Antibody Fv binding to a Paenibacillus I42 family protease inhibitor

The target, an I42 family protease inhibitor from Paenibacillus or one domain of it: MNVNLINIETGKSFEITLNENTSTGYSWSYVTDEKGLSLESEYIKKSKTENEALVGRAHEKVFMFKAMNSGTYILTFNYSQPWDQGQKAAETKVYTVKIVKSYIKSCEQS

The starting Fv, numbered sequentially along each chain: VH: EVKLLESGPGLVQPSQTLSLTCTVSGFSLTSYYVSWVRQPPGKGLEWIAAISNKGGPFYNSALKSRLSINRDTSKSQVFLKMNSLQTEDTAIYFCTRGLQLGDFQYWGPGTMVTVSS VL: DIQMTQSPPSLSASLGDKVTITCQASQDIKLQLAWYQQKPGKAPRQLIRYIVPLALGTPSRFSGSGSGRDFSFSISNVASEDIASYYCLQRDSGVTFGAGTKLEIK

This is the structural model for those sequences.
Amino acid sequence: MNVNLINIETGKSFEITLNENTSTGYSWSYVTDEKGLSLESEYIKKSKTENEALVGRAHEKVFMFKAMNSGTYILTFNYSQPWDQGQKAAETKVYTVKIVKSYIKSCEQS
Amino acid sequence: EVKLLESGPGLVQPSQTLSLTCTVSGFSLTSYYVSWVRQPPGKGLEWIAAISNKGGPFYNSALKSRLSINRDTSKSQVFLKMNSLQTEDTAIYFCTRGLQLGDFQYWGPGTMVTVSS
Amino acid sequence: DIQMTQSPPSLSASLGDKVTITCQASQDIKLQLAWYQQKPGKAPRQLIRYIVPLALGTPSRFSGSGSGRDFSFSISNVASEDIASYYCLQRDSGVTFGAGTKLEIK
């Protein structure tokens, strides 16, 4: 209940989208257990309704991960000021990522 | 394989300065938090200090005036100094690694420090 | 500073019992609560990381629950290998362990 659950197969990718307002000096960063996830990309989602990045408004930050190895892994996001690593995060989000092997391999079905 | 190993003086006298070293292997100090946790004989656990992956120090507020934590990333070592030792500082001192402040995933075996005249 | 009130200070259980340990924080600590096990003569081991999620290698008979300021840790089907002291930890503001709970088997 207190953490978000993600179920995914090995080799598949998923996205985490987080609200971010860099005009305040805050940004999202993540930490995760070894060997479970690989970061594929990290980008700011372009808004079609407003030019938010130009005026320094809130935007959506996207992290895309690939599921590498079966198991259960913790993925933690912290919203903090990069230059002030000594301060606690203003917000923390925690995901439990449960990775299972794909049922069917790429070779011929027999 | 992740390993942490504490080393220290064993026996020290009151008013002296404690110097502890945590030597790590299997990971880079620039990627993780390393912390010191102590346990007096027969008592509970007490967090002392941490150094972040970026080298930022954190201290237990009750002990902060006596503490200094530093590191040498090229030697894979973290150093703890504690001034003005008292007999109440007698404890096993553990070095531990985690992903953030207060996260203790891997532990060294600990080193006993006895403060006695 | 955040105070953590852990209870009970000790427990005695029979094999197969369910036991529950509680921790109360002096203020809301959000998700920033973990549970540790320490067997006699050994370094502590992380069991639960953020109230509920089990750390790698933690048997499923261990569980955690709670929110805000009030948290519980349970062991179902207690086994002889569970003889240990158990500590809660908060890391929302500073880092504070509970005083610990010693579990013994009758």

The site combines target strands bearing Val31, Thr32, Ile74, Thr76, Thr92 and Val94 with loops bearing acidic Asp33 and Glu34 and the stretch from Gln85 to Ala89. All structures and binding effects here are computed estimates, with nothing measured. Each step modifies the parent sequence, the best design so far, and is compared with it.

The variant with tyrosine in place of heavy-chain Gln100 is predicted to be a much weaker binder. Gln100, in CDR-H3, only grazes the target's Thr76 and Asn78, and the variant has no reliable placement. A rigid ring may be too bulky here. The parent sequence stays.

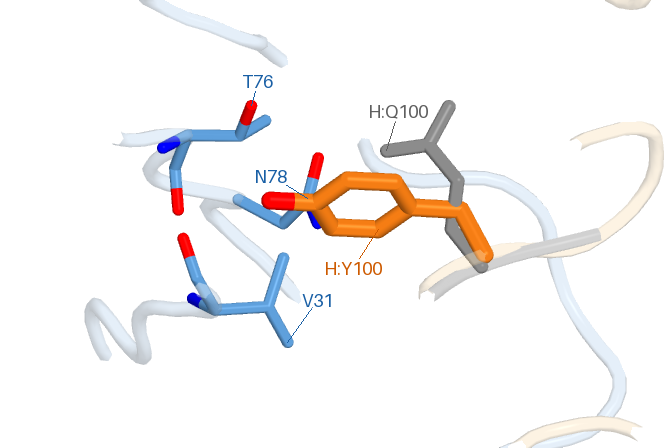
Tyrosine in place of heavy-chain Gln100, overlaid on the parent's pose near target Val31, Thr76 and Asn78, with the old side chain gray, the new orange and the target blue. Each close-up shows one of several predicted models, with close polar atoms joined by dashes; the description keeps to bonds found in a majority of the models.

With glutamine in place of heavy-chain Lys54 and tyrosine in place of heavy-chain Arg97, predicted affinity falls sharply. Lys54 just brushes the target's Gln85, whereas Arg97 forms a salt bridge with its Glu34. No dependable complex emerges. The lost charge pair is a plausible cause, though neither replacement is tested alone. Both are dropped.

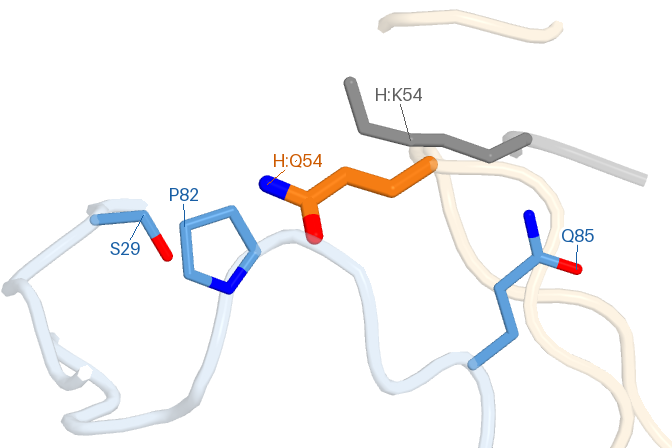
Glutamine in place of heavy-chain Lys54, with target Ser29, Pro82 and Gln85.

For binding, tryptophan in place of heavy-chain Tyr32 together with serine in place of heavy-chain Arg97 is predicted to be detrimental. Both original residues hold the target's Glu34, the tyrosine by packing and a hydrogen bond, the arginine by charge. The variant's position is uncertain, perhaps because this carboxylate loses its partners. Neither replacement is kept.

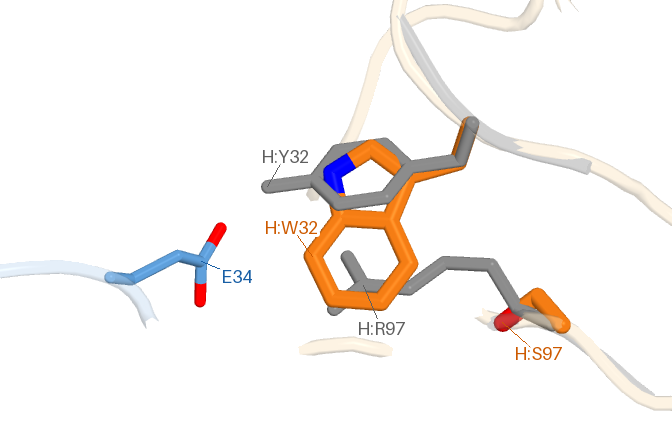
Tryptophan in place of heavy-chain Tyr32 and serine in place of Arg97, overlaid on the parent's pose at target Glu34.

If the binder takes valine in place of heavy-chain Tyr32 and histidine in place of light-chain Pro53, the complex is expected to form more readily. Valine gives up the contact with Glu34, and heavy-chain Gln105 loses its hydrogen bond to Asp33. Histidine, however, keeps proline's packing on the target's Val3 and Ile74, reaches Val94 and Tyr95, and hydrogen-bonds to Thr96. That wider reach may outweigh the losses. This becomes the parent sequence.

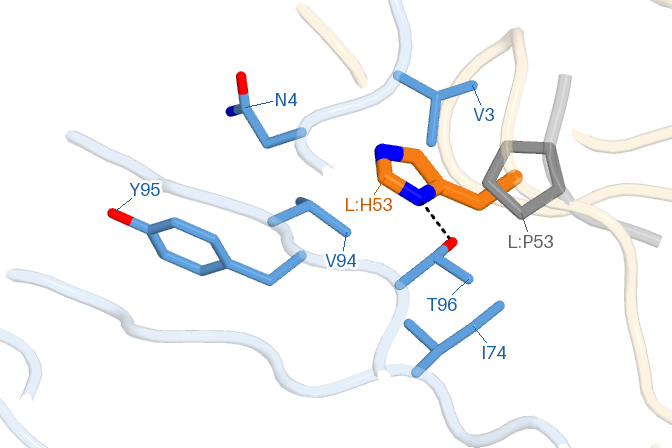
Histidine in place of light-chain Pro53, with target Val3, Ile74, Val94, Tyr95 and Thr96.

The variant with glutamine in place of heavy-chain Lys54 and asparagine in place of light-chain His53 is modelled as a far weaker binder. It has no settled position on the target. Asparagine may cover the Ile74 and Val94 patch poorly, but Gln54 has now appeared in two unfavorable variants and could contribute, although Lys54 hardly meets Gln85. Both are discarded.

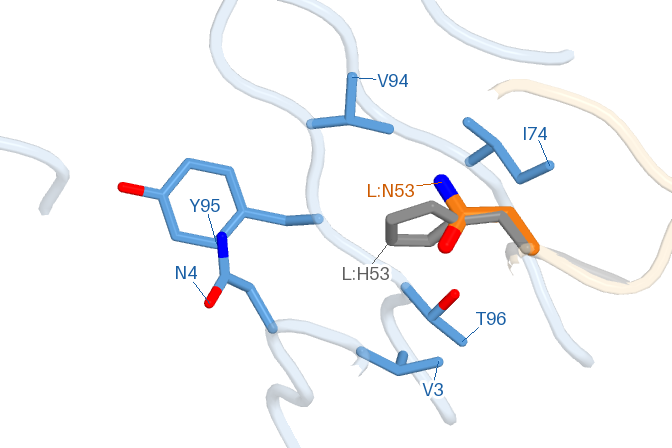
Asparagine in place of light-chain His53, overlaid on the parent's pose near target Ile74, Val94 and Thr96.

With arginine in place of light-chain Lys30, predicted affinity holds about steady. The lysine, in CDR-L1, has no lasting contact, while arginine hydrogen-bonds to the backbone of the target's Ala89. Such a bond may add little if it merely displaces water. The parent sequence retains lysine.

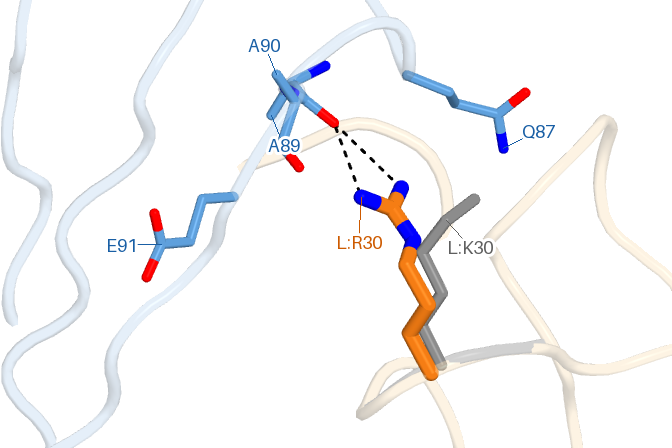
Arginine in place of light-chain Lys30, with target Gln87, Ala89 and Glu91.

The next step puts tryptophan in place of heavy-chain Tyr33, serine in place of heavy-chain Lys54, arginine in place of light-chain Lys30 and phenylalanine in place of light-chain Gln32, a set predicted to benefit binding. Trp33 packs on the target's Gln85, where tyrosine bonded to the backbone. Ser54 and neighboring Asn53 hydrogen-bond to Gln85, and heavy-chain Phe58 gains contact with Gly86. Phe32 rests on Thr92, which glutamine scarcely reached. Arg30 again bonds to Ala89, though near the like charge of Lys88. Since arginine alone was neutral, the gain probably involves the other replacements, whose shares are unknown. All four carry forward.

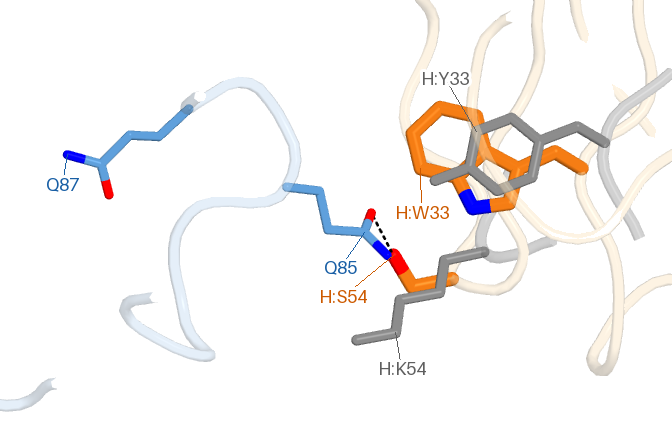
Tryptophan in place of heavy-chain Tyr33 and serine in place of Lys54, with target Gln85 and Gln87.

Given tyrosine in place of heavy-chain Val32, the binder is expected to form its complex more readily. Valine makes no steady contact, while the restored tyrosine packs against the target's Glu34 and hydrogen-bonds to it. Heavy-chain Tyr106 also bonds to Glu34, and light-chain Val52 meets Met1. This single replacement suggests that the earlier gain came despite the valine. Tyrosine is kept.

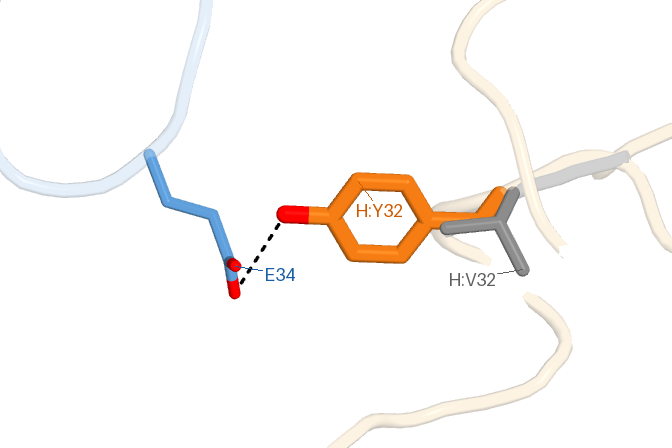
Tyrosine in place of heavy-chain Val32, with target Glu34.

The variant with asparagine in place of heavy-chain Ser54 and proline in place of light-chain His53 is predicted to be a stronger binder. Asn54 packs on the target's Gln85, which serine only skims in this parent. Proline keeps Ile74 but gives up Val94 and the Thr96 hydrogen bond, and heavy-chain Tyr106 lets go of Glu34. The contacts do not readily explain the gain, but histidine's bond appears dispensable. Both replacements enter the parent sequence.

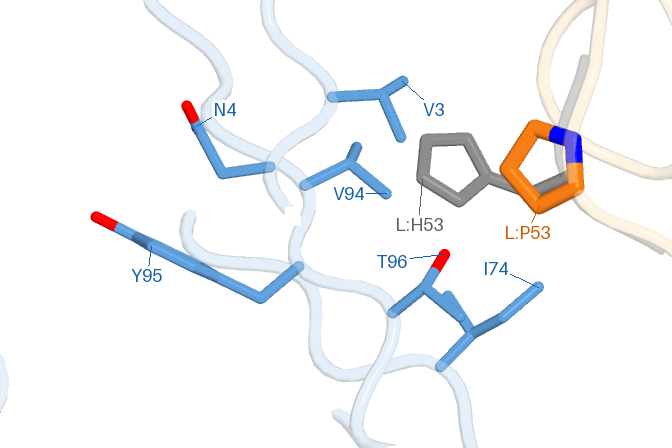
Proline in place of light-chain His53, with target Ile74, Val94 and Thr96.

With isoleucine in place of light-chain Tyr50, computed affinity falls steeply. The tyrosine, in CDR-L2, lies across the target's Ile74, Thr76 and Val94 and hydrogen-bonds to Thr76. Isoleucine has neither the broad ring nor the hydroxyl, which probably explains why no clear binding position is found. Tyrosine stays.

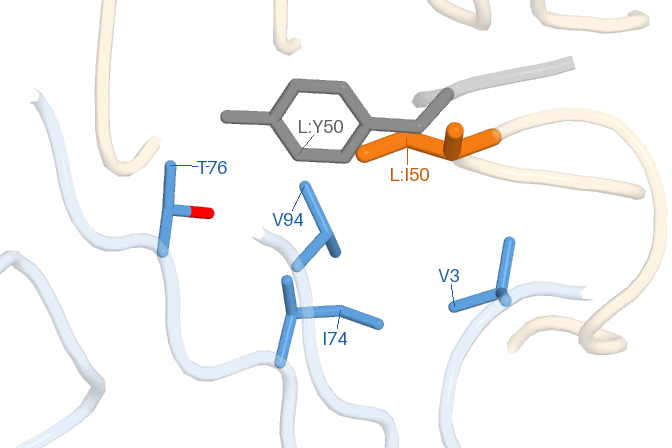
Isoleucine in place of light-chain Tyr50, with target Ile74, Thr76 and Val94.

For binding, valine in place of light-chain Arg30 along with isoleucine in place of light-chain Leu31 is predicted to be highly detrimental. Arg30 bonds to the target's Ala89 backbone and Leu31 packs on Thr92 and Val94, while the variant cannot be placed reliably. Two side chains that branch close to the backbone may fit this loop poorly. Neither is adopted.

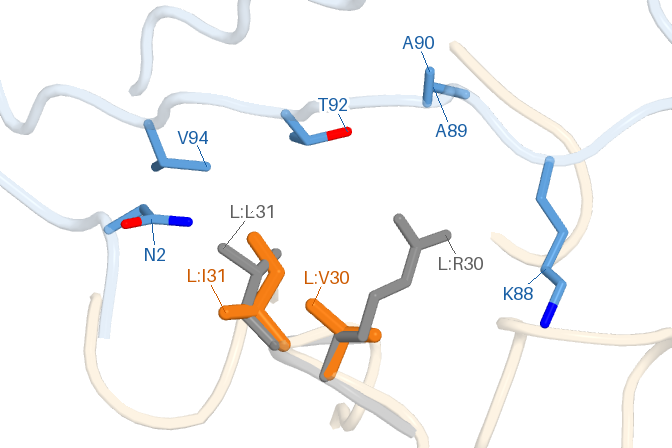
Valine in place of light-chain Arg30 and isoleucine in place of Leu31, overlaid on the parent's pose near target Ala89, Thr92 and Val94.

If the binder takes phenylalanine in place of light-chain Leu31 and tyrosine in place of light-chain Phe32, the complex is expected to form far less readily. The modelled antibody shifts, and both positions leave the target's Thr92. Phe31 packs on Gly25 and Trp83, while Tyr32 packs on Arg57 and bonds to the backbone of Thr22 and Ser23. The larger pair may not fit the original site. The parent sequence stands.

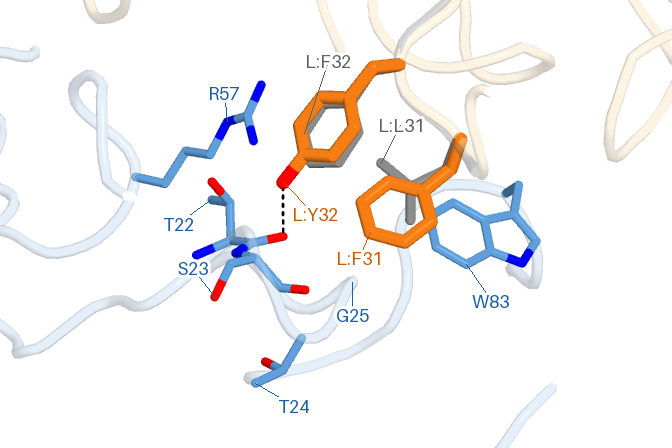
Phenylalanine in place of light-chain Leu31 and tyrosine in place of Phe32, overlaid with the parent near target Thr22, Ser23, Gly25, Arg57 and Trp83.

The variant with tyrosine in place of heavy-chain Leu99 and serine in place of light-chain Phe32 is computed to be a much weaker binder. Leu99 sits against the target's Val31 and Thr32, and Phe32 against Thr92. No convincing complex results, possibly through crowding at one position and lost packing at the other. Both are dropped.

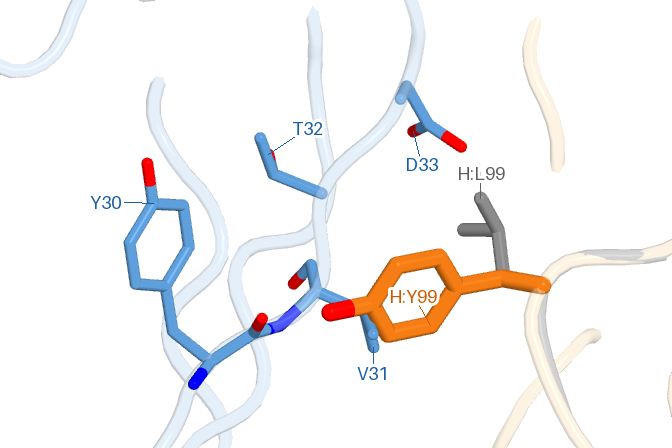
Tyrosine in place of heavy-chain Leu99, overlaid on the parent's pose near target Val31, Thr32 and Asp33.

With tyrosine in place of both heavy-chain Leu99 and light-chain Phe32, predicted affinity again falls sharply. Keeping a ring for the target's Thr92 does not recover a defined position. Tyr99 may fit Val31 and Thr32 badly, but the added hydroxyl at light-chain 32 is also suspect. The parent sequence is unchanged.

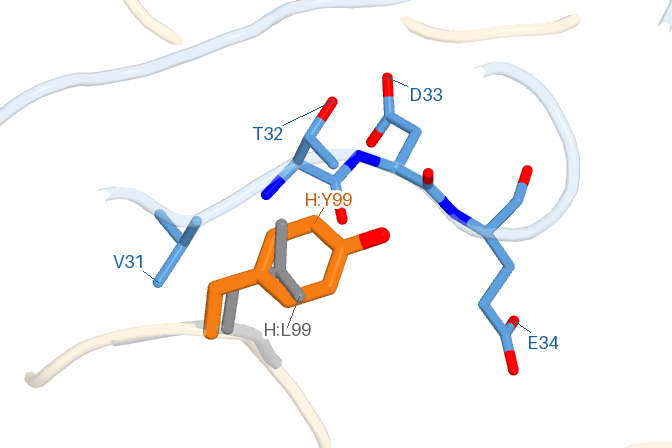
Tyrosine in place of heavy-chain Leu99, overlaid on the parent's pose near target Val31, Thr32 and Glu34.

Another step puts phenylalanine in place of heavy-chain Tyr32, glutamate in place of heavy-chain Asn54, threonine in place of heavy-chain Phe58 and phenylalanine in place of light-chain Tyr50, a set predicted to be very detrimental. It removes the hydroxyls that bond to the target's Glu34 and Thr76, adds charge beside Gln85, and takes a ring off Gln85 and Gly86. The variant's placement is unresolved, and no single cause can be picked out. None carries forward.

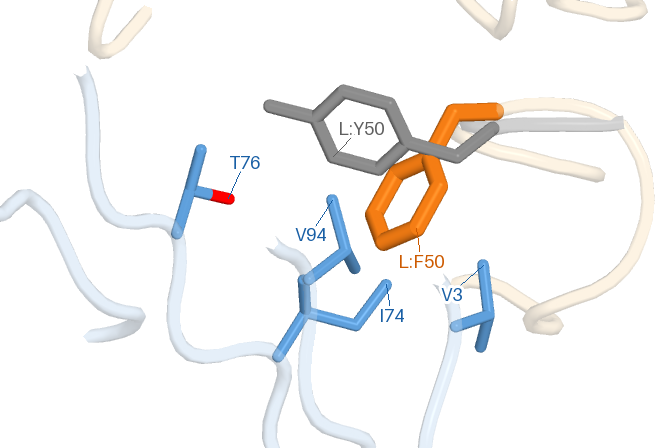
Phenylalanine in place of light-chain Tyr50, overlaid on the parent's pose near target Ile74, Thr76 and Val94.

Given asparagine in place of heavy-chain Leu99 and tyrosine in place of light-chain Phe32, the binder is expected to form its complex much less readily. It again lacks a trustworthy position. Polar asparagine probably suits the target's Val31 less than leucine does, though tyrosine facing Thr92 could equally be responsible. Neither is kept.

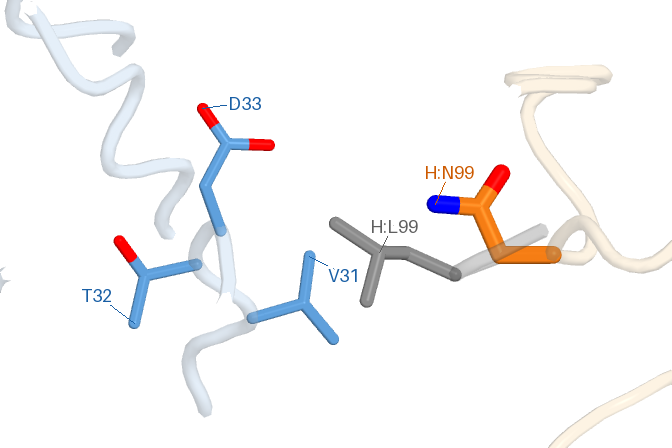
Asparagine in place of heavy-chain Leu99, overlaid on the parent's pose near target Val31, Thr32 and Asp33.

The best design overall differs from the start at heavy-chain Trp33 and Asn54 and light-chain Arg30 and Phe32. It is predicted to bind far better, through a confidently modelled interface.

Its sequence: VH: EVKLLESGPGLVQPSQTLSLTCTVSGFSLTSYWVSWVRQPPGKGLEWIAAISNNGGPFYNSALKSRLSINRDTSKSQVFLKMNSLQTEDTAIYFCTRGLQLGDFQYWGPGTMVTVSS VL: DIQMTQSPPSLSASLGDKVTITCQASQDIRLFLAWYQQKPGKAPRQLIRYIVPLALGTPSRFSGSGSGRDFSFSISNVASEDIASYYCLQRDSGVTFGAGTKLEIK

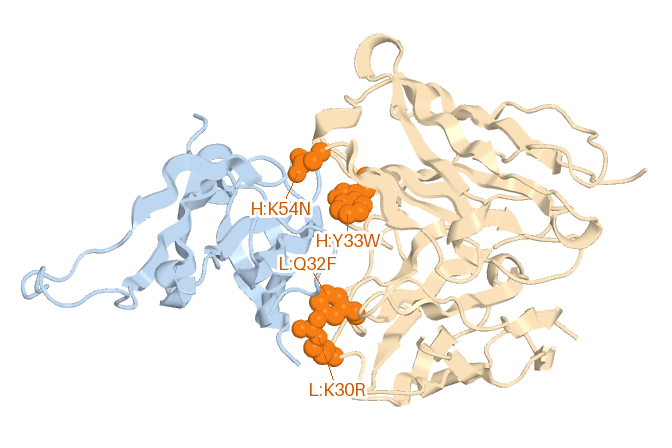
The whole final complex, with the target pale blue, the binder pale orange and side chains that differ from the start as orange spheres.

The predictions favor hydrogen-bond donors and positive charge at the target's acidic loop: heavy-chain Tyr32 and Arg97 for Glu34, and heavy-chain Gln105 and light-chain Arg49 for Asp33. Around Gln85 they favor aromatic heavy-chain Trp33 and Phe58 with small, neutral polar residues at 52 to 54, while light-chain Asp92 pairs with the target's Lys88. The strands suit mostly nonpolar cover, from heavy-chain Leu99 on Val31 and Thr32, light-chain Leu31 and Phe32 around Thr92, and light-chain Tyr50 and Pro53 around Ile74.

Single replacements give the clearest guidance: keep tyrosine at heavy-chain 32 and light-chain 50, and avoid it at heavy-chain 100. Variants that lose heavy-chain Arg97 or Leu99 or light-chain Leu31, or carry glutamine at heavy-chain 54 or tyrosine at light-chain 32, are also predicted to bind worse, though those replacements always come with others.